The target is a thiamine-binding protein domain-containing protein from Acidaminobacter.

Target sequence: MSSMGKAAGLVGAQVIFTPVQTSDVEAAVESALKVIHEFPLSIETNAMATLIRGDLETILDMVSALYKAMDSQGVFTLDIRLSNTCGI

Starting minibinder sequence: SFEQRFIILSQVFHTLASDADEEDLKLFLILRKRFASATSEEEKEEVLDIFRELVRKLQKRALERLNQ

Backbone model:
Amino acid sequence: MSSMGKAAGLVGAQVIFTPVQTSDVEAAVESALKVIHEFPLSIETNAMATLIRGDLETILDMVSALYKAMDSQGVFTLDIRLSNTCGI
Amino acid sequence: SFEQRFIILSQVFHTLASDADEEDLKLFLILRKRFASATSEEEKEEVLDIFRELVRKLQKRALERLNQ
């Protein structure tokens, strides 16, 4: 059951991956983006964040895969903000 | 591309901005202007090299704060 005026099942996410101990910041972020892009999500990266739209379960699978992939490569923080306001 | 690399470094800079002092913020603004005005790949690469050093400085501060 979907609400009127809102796209049912469409979730917005703001993802910020911040490497804090690496000799190559760009390579670390590019590796993170490569993982994100393997998922069937709408993805836009700008100077403030990576903006994602898609299925909730797919976003959560992506977050899990991202954390695991980057955990072996260095020290980082990962910020995720989920919203149900996209599609309006 | 040079633009994608500048975007990546900018995103990291903004997330670490609380570790930036006034001089760091001024340098970022100069780098942004220089990158936007650059007419050659050599100028863009020079700007990126300076930006990488700025980001590494902030990463060190962030790591120290996160470990304390």
């Amino acid at each position: 059951m979907s609400s009127m005026g809102k796209a049912a099942g469409l979730v917005g996410a703001q993802v910020i991956f911040t490497p804090v101990q690496t000799s190559d910041v760009e390579a670390a972020v590019e590796s993170a983006l490569k993982v994100i892009h393997e998922f069937p999500l709408s993805i836009e990266t700008n100077a403030m964040a990576t903006l994602i739209r898609g299925d909730l379960e797919t976003i959560l699978d992506m977050v899990s895969a991202l954390y695991k992939a980057m955990d072996s490569q260095g020290v980082f923080t990962l910020d995720i903000r989920l919203s149900n306001t996209c599609g309006i | 591309s040079f633009e994608q690399r500048f975007i990546i470094l900018s995103q990291v800079f903004h997330t670490l901005a609380s570790d930036a002092d006034e001089e760091d913020l001024k340098l970022f603004l100069i780098l942004r202007k220089r990158f936007a005005s650059a007419t050659s790949e050599e100028e863009k690469e020079e700007v990126l090299d300076i930006f990488r050093e700025l980001v590494r400085k902030l990463q060190k501060r962030a790591l120290e704060r996160l470990n304390q």

Every structure and outcome here is computed, and nothing about binding has been measured.

The first mutant is L9M+L16M. In the binder's first helix, Leu9 rests against target Val25 and Glu26, and Leu16 against target Thr18. The mutant scores far below the starting design. No reliable complex is predicted, so contacts cannot explain the loss, although flexible methionines may fit less snugly than leucines.

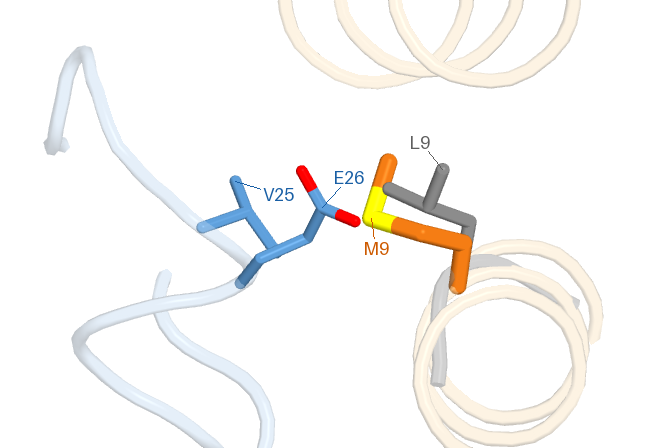
L9M near target Val25 and Glu26, with the old side chain gray, the new one orange and target residues blue. These views use one predicted model apiece and draw its polar contacts as dashes; the discussion ignores those that don't recur across predictions.

L16E+Q59N changes Leu16 together with Gln59, which reaches from helix 3 to touch target Val20 and hydrogen-bond to the backbone of target Pro19. The pair is predicted to be strongly deleterious. The binder's placement becomes uncertain; a partly buried charge or a shortened amide could be responsible.

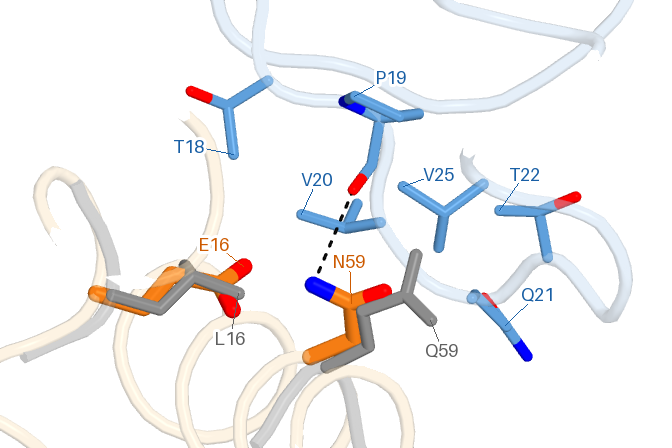
L16E+Q59N with target Thr18, Pro19, Val20 and their neighbours.

A62Y replaces a helix 3 alanine that only grazes target Val20. This mutant scores above the start and becomes the parent sequence, on which further mutations are made. Tyr62 lies against target Val20 and Thr77. Its ring probably fills space that alanine leaves empty, outweighing packing lost elsewhere.

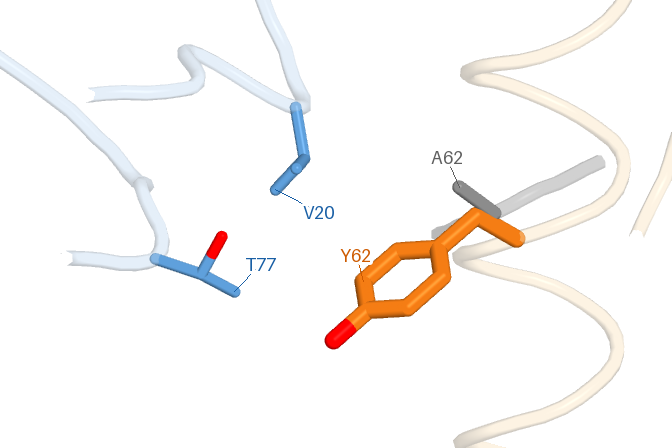
A62Y with target Val20 and Thr77.

Q59T+L63F alters the hydrogen-bonding Gln59 and, a turn along the helix, Leu63, which contacts target Val20 and Gln21. It scores far below the parent sequence. Phe63 keeps both partners, but Thr59 loses the backbone bond, and binder Thr15 disengages from target Thr18. Threonine is plausibly too short to stand in for glutamine.

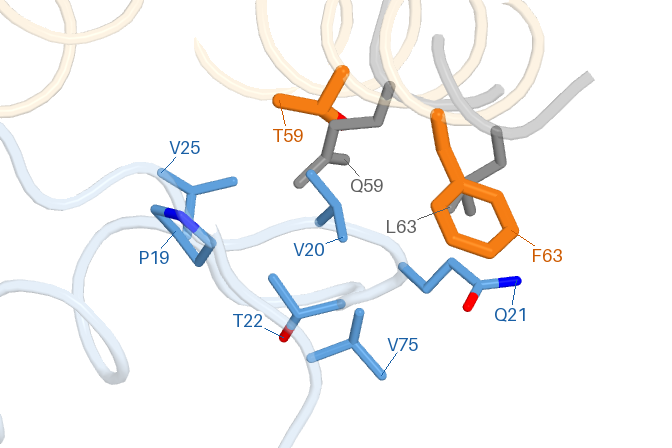
Q59T+L63F beside target residues including Pro19, Val20 and Gln21.

In Q4R+L29E, Gln4 of helix 1 scarcely reaches target Leu33, and Leu29 of helix 2 has no lasting target contact. The combination is predicted to be strongly beneficial, and both mutations are kept. Arg4 forms a salt bridge with target Glu30, while Glu29 stays off the interface. Charge pairing is the likelier cause, though neither mutation is tested alone.

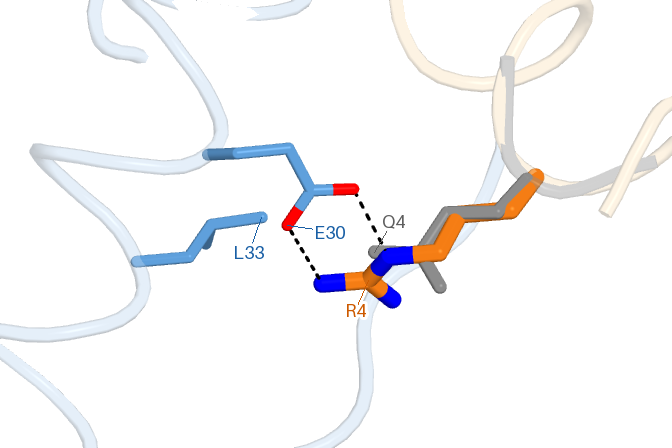
Q4R with target Glu30 and Leu33.

Q59L+L63F returns to the binder pair facing target Pro19, Val20 and Gln21. The predicted effect is about neutral, and the parent sequence stands. Leu59 cannot make the backbone bond, but binder Gln11 gains a hydrogen bond to target Thr50, which may compensate. Thus the Gln59 bond appears dispensable in some settings, and Phe63 alone is unlikely to explain the earlier drop.

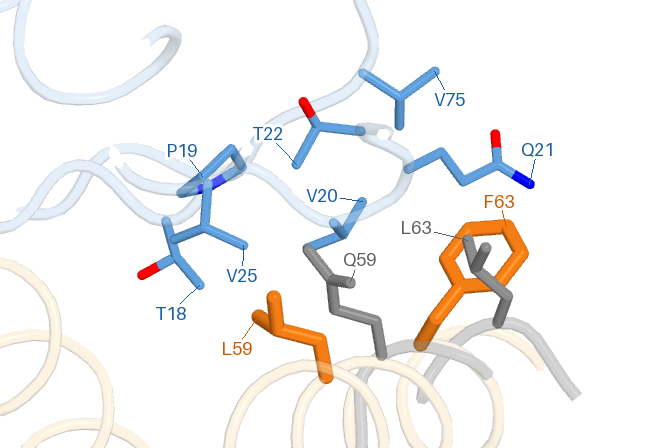
Q59L+L63F along the target stretch from Thr18 to Thr22.

R5N+L16Q+L63Q places amides where Arg5 touches target Glu26, Leu16 touches target Thr18, and Leu63 touches target Val20 and Gln21. The result scores below the parent sequence. All these contacts persist, and Gln63 even adds a hydrogen bond to target Gln21. The cost may lie in reduced hydrophobic burial or less positive charge near the target's glutamates.

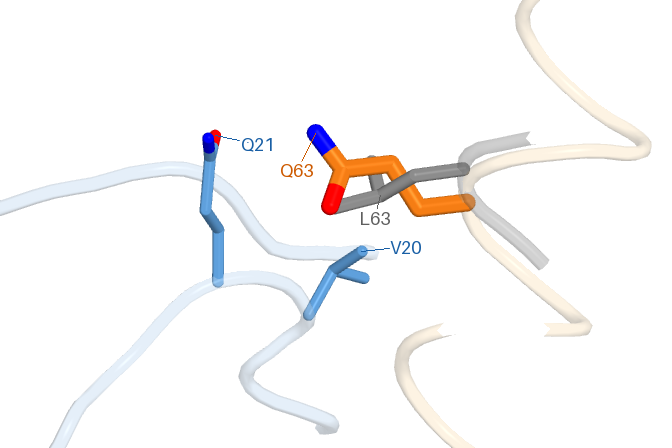
L63Q with target Val20 and Gln21.

I8E+L16Y changes Ile8, which lies across Glu26, Val29 and Glu30 of the target helix, and Leu16 beside target Thr18. The prediction is strongly deleterious. Tyr16 gains a hydrogen bond to the backbone of target Pro19, but Glu8 sits close to target Glu30, suggesting repulsion between the carboxylates.

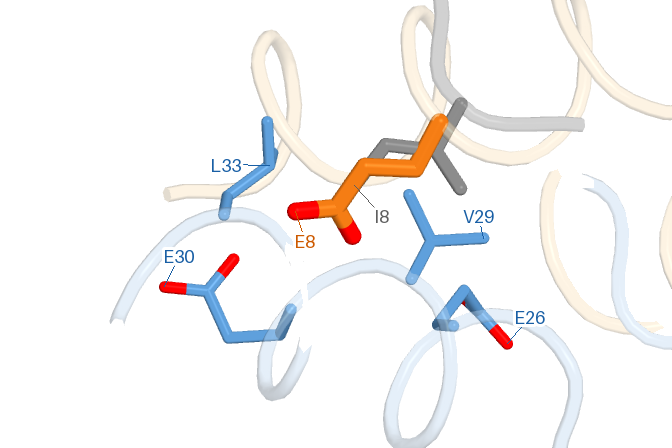
I8E with target Glu26, Val29, Glu30 and Leu33.

I7P+I8L replaces Ile7, a contact for target Asn46, and its neighbour on the target helix. This mutant scores far below the parent sequence. Pro7 hardly reaches the target, Leu8 trades target Glu26 for Leu33, and the binder's Arg4 salt bridge disappears. Proline, lacking a backbone NH, may distort helix 1, although the altered branching at position 8 could contribute.

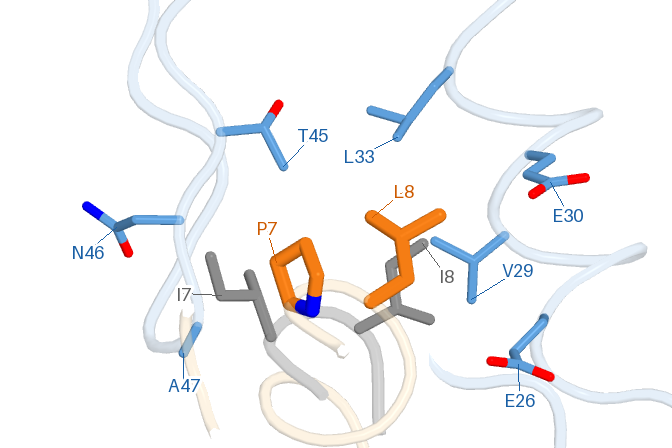
I7P+I8L near target residues including Val29, Glu30, Leu33 and Asn46.

L9W+R56K enlarges Leu9, next to target Val25 and Glu26, and replaces Arg56 of helix 3, which brushes target Ser23. It scores about level with the parent sequence and is not retained. Trp9 keeps both partners and hydrogen-bonds to target Glu26, while Lys56 makes no stable contact. Binder Ile8 and Arg52 lose packing against that glutamate, so gains and losses may cancel.

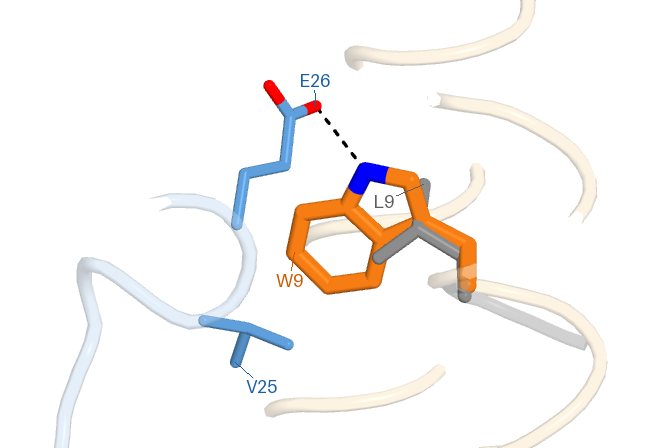
L9W with target Val25 and Glu26.

R4E+L16R+R52W changes the leucine at target Thr18 and two arginines, Arg4 and Arg52, which form salt bridges with target Glu30 and Glu26 respectively. Together the mutations are predicted to be highly deleterious. No dependable binding geometry emerges, but removing both partners of an acidic patch and adding a like charge is a reasonable explanation.

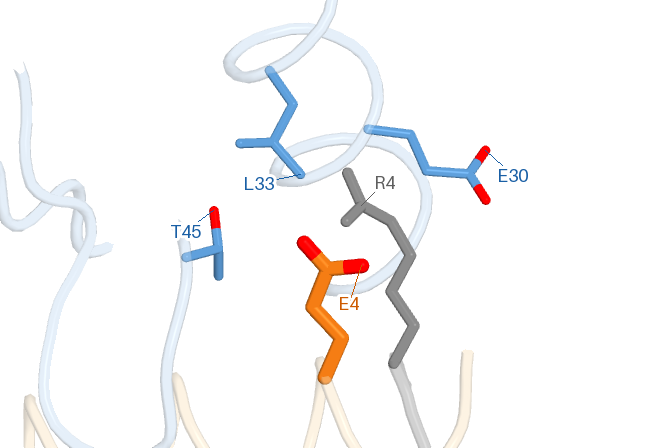
R4E with target Glu30, Leu33 and Thr45.

L48V+L63R alters two helix 3 leucines, Leu48 with no persistent target contact and Leu63 against target Val20 and Gln21. The mutant scores above the parent sequence and replaces it. Arg63 preserves the packing and adds a hydrogen bond to the backbone of target Val20, while Val48 just skims target Glu26. Binder Val55 and Arg56 also settle against target Val25 and Ser23. Arginine's long aliphatic stem and donor tip may suit this loop, though the credit cannot be divided.

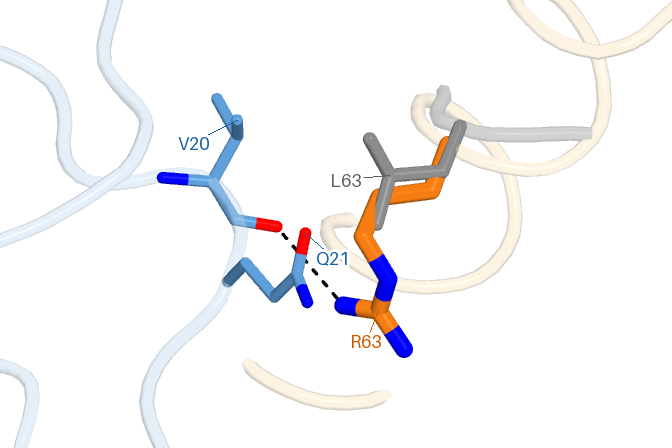
L63R with target Val20 and Gln21.

L9R+R63A trims that loop-binding arginine and puts a charge where Leu9 meets target Val25 and Glu26. A strongly deleterious effect is predicted. Without a trustworthy model of the complex, lost loop contacts and a charge crowding the target valine remain conjectures.

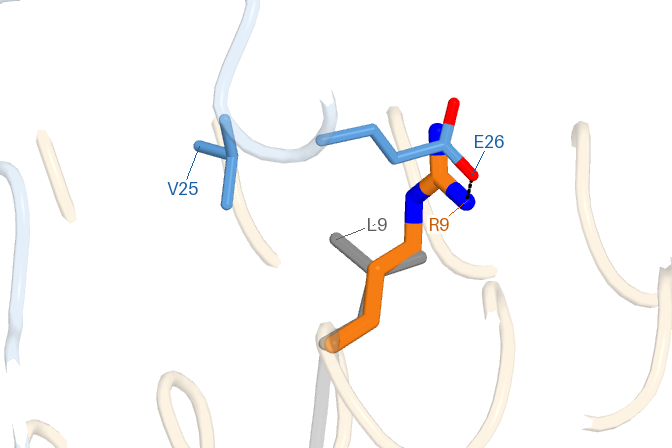
L9R with target Val25 and Glu26.

L9I+L16F substitutes other hydrophobic residues for Leu9, at target Val25 and Glu26, and Leu16, at target Thr18. It scores below the parent sequence. Phe16 extends to target Val20, but binder Ile9 and Val55 both lose target Val25. Side-chain shape therefore seems to matter even when hydrophobicity is conserved.

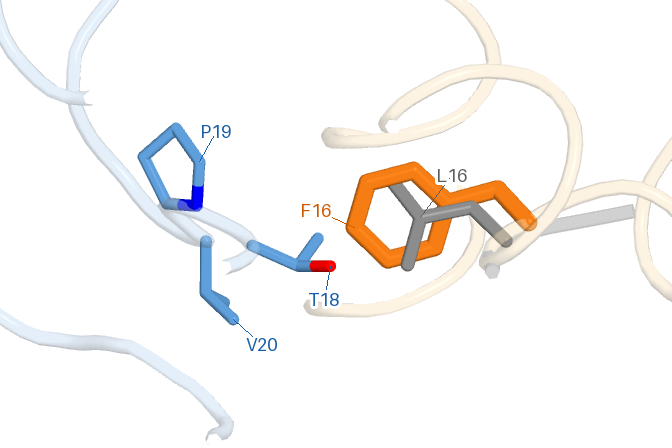
L16F with target Thr18, Pro19 and Val20.

F13Y+D21S+E23D spans helix 1, the following loop and helix 2, at positions with no consistent target contact. The set is predicted to be beneficial and is carried forward. The new residues also stay clear of the target, so contacts do not explain the gain; an effect on the binder's own fold is possible.

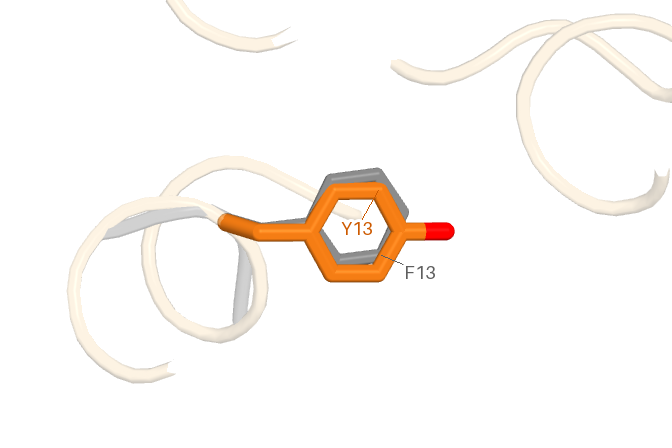
F13Y, with no target residue near enough to be drawn.

Q11N+V12L+Y62L changes Gln11, which hydrogen-bonds to the target backbone at Asn46 and Ala49, along with Val12 at target Val25 and Tyr62 at target Val20 and Thr77. The mutant scores far below the parent sequence. Asn11 retains the hydrogen bonds but loses packing against target Ala47 and Met48. Leu12 adds target Val29, Leu62 makes only glancing contact, and binder Thr15 releases target Thr18. The loss probably reflects looser packing at several sites.

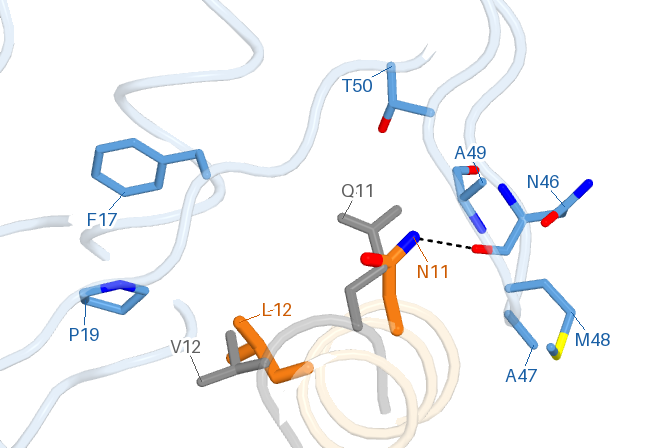
Q11N+V12L with target Phe17, Pro19 and Asn46 through Thr50.

I7R+Y62R introduces arginines where Ile7 meets target Asn46 and Tyr62 spans target Val20 and Thr77. The pair is predicted to be strongly deleterious. Arg7 merely brushes target Ala47, and Arg62 keeps target Val20 but loses Thr77. Neither forms a salt bridge, so they apparently surrender packing for little return.

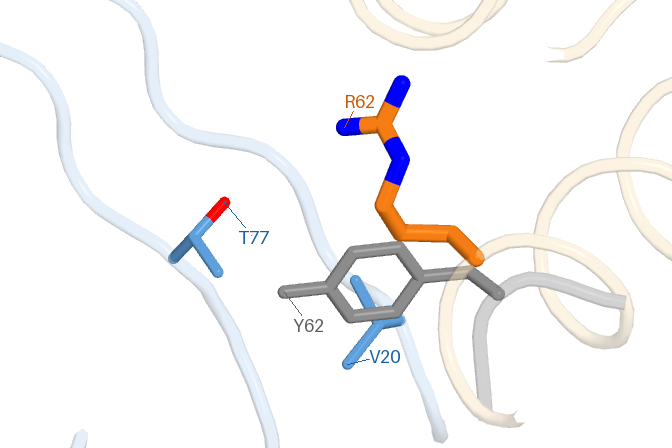
Y62R with target Val20 and Thr77.

The best design overall carries Q4R+F13Y+D21S+E23D+L29E+L48V+A62Y+L63R. It scores far above the start, and its interface is predicted with confidence.

Final sequence: SFERRFIILSQVYHTLASDASEDDLKLFEILRKRFASATSEEEKEEVVDIFRELVRKLQKRYRERLNQ

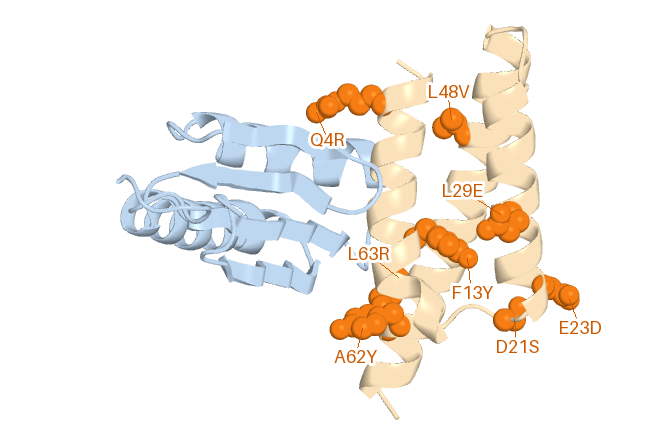
The final complex, with the target pale blue, the binder pale orange and side chains that differ from the start as orange spheres.

The predictions favor a binder that meets the target's acidic helix with both charge and hydrophobic packing. Binder Arg4 and Arg52 pair with target Glu30 and Glu26, while binder Ile8, Leu9, Val12 and Val55 cover target Val25 and Val29. Tryptophan also appears tolerated at position 9. Elsewhere on helix 1, Ile7 and Gln11 engage the target segment from Asn46 to Ala49, and Thr15 and Leu16 hold target Thr18. On helix 3, the preferred arrangement around target Val20 is a tyrosine at 62, flanked by long hydrogen-bond donors at 59 and 63 that reach the target backbone.

The predictions disfavor acidic residues facing target Glu30, proline within helix 1, asparagine or threonine at binder position 59, and replacement of binder Ile7, Leu16 or Tyr62. These cautions all come from combined mutations, whereas the predicted benefit of Tyr62 is seen in isolation.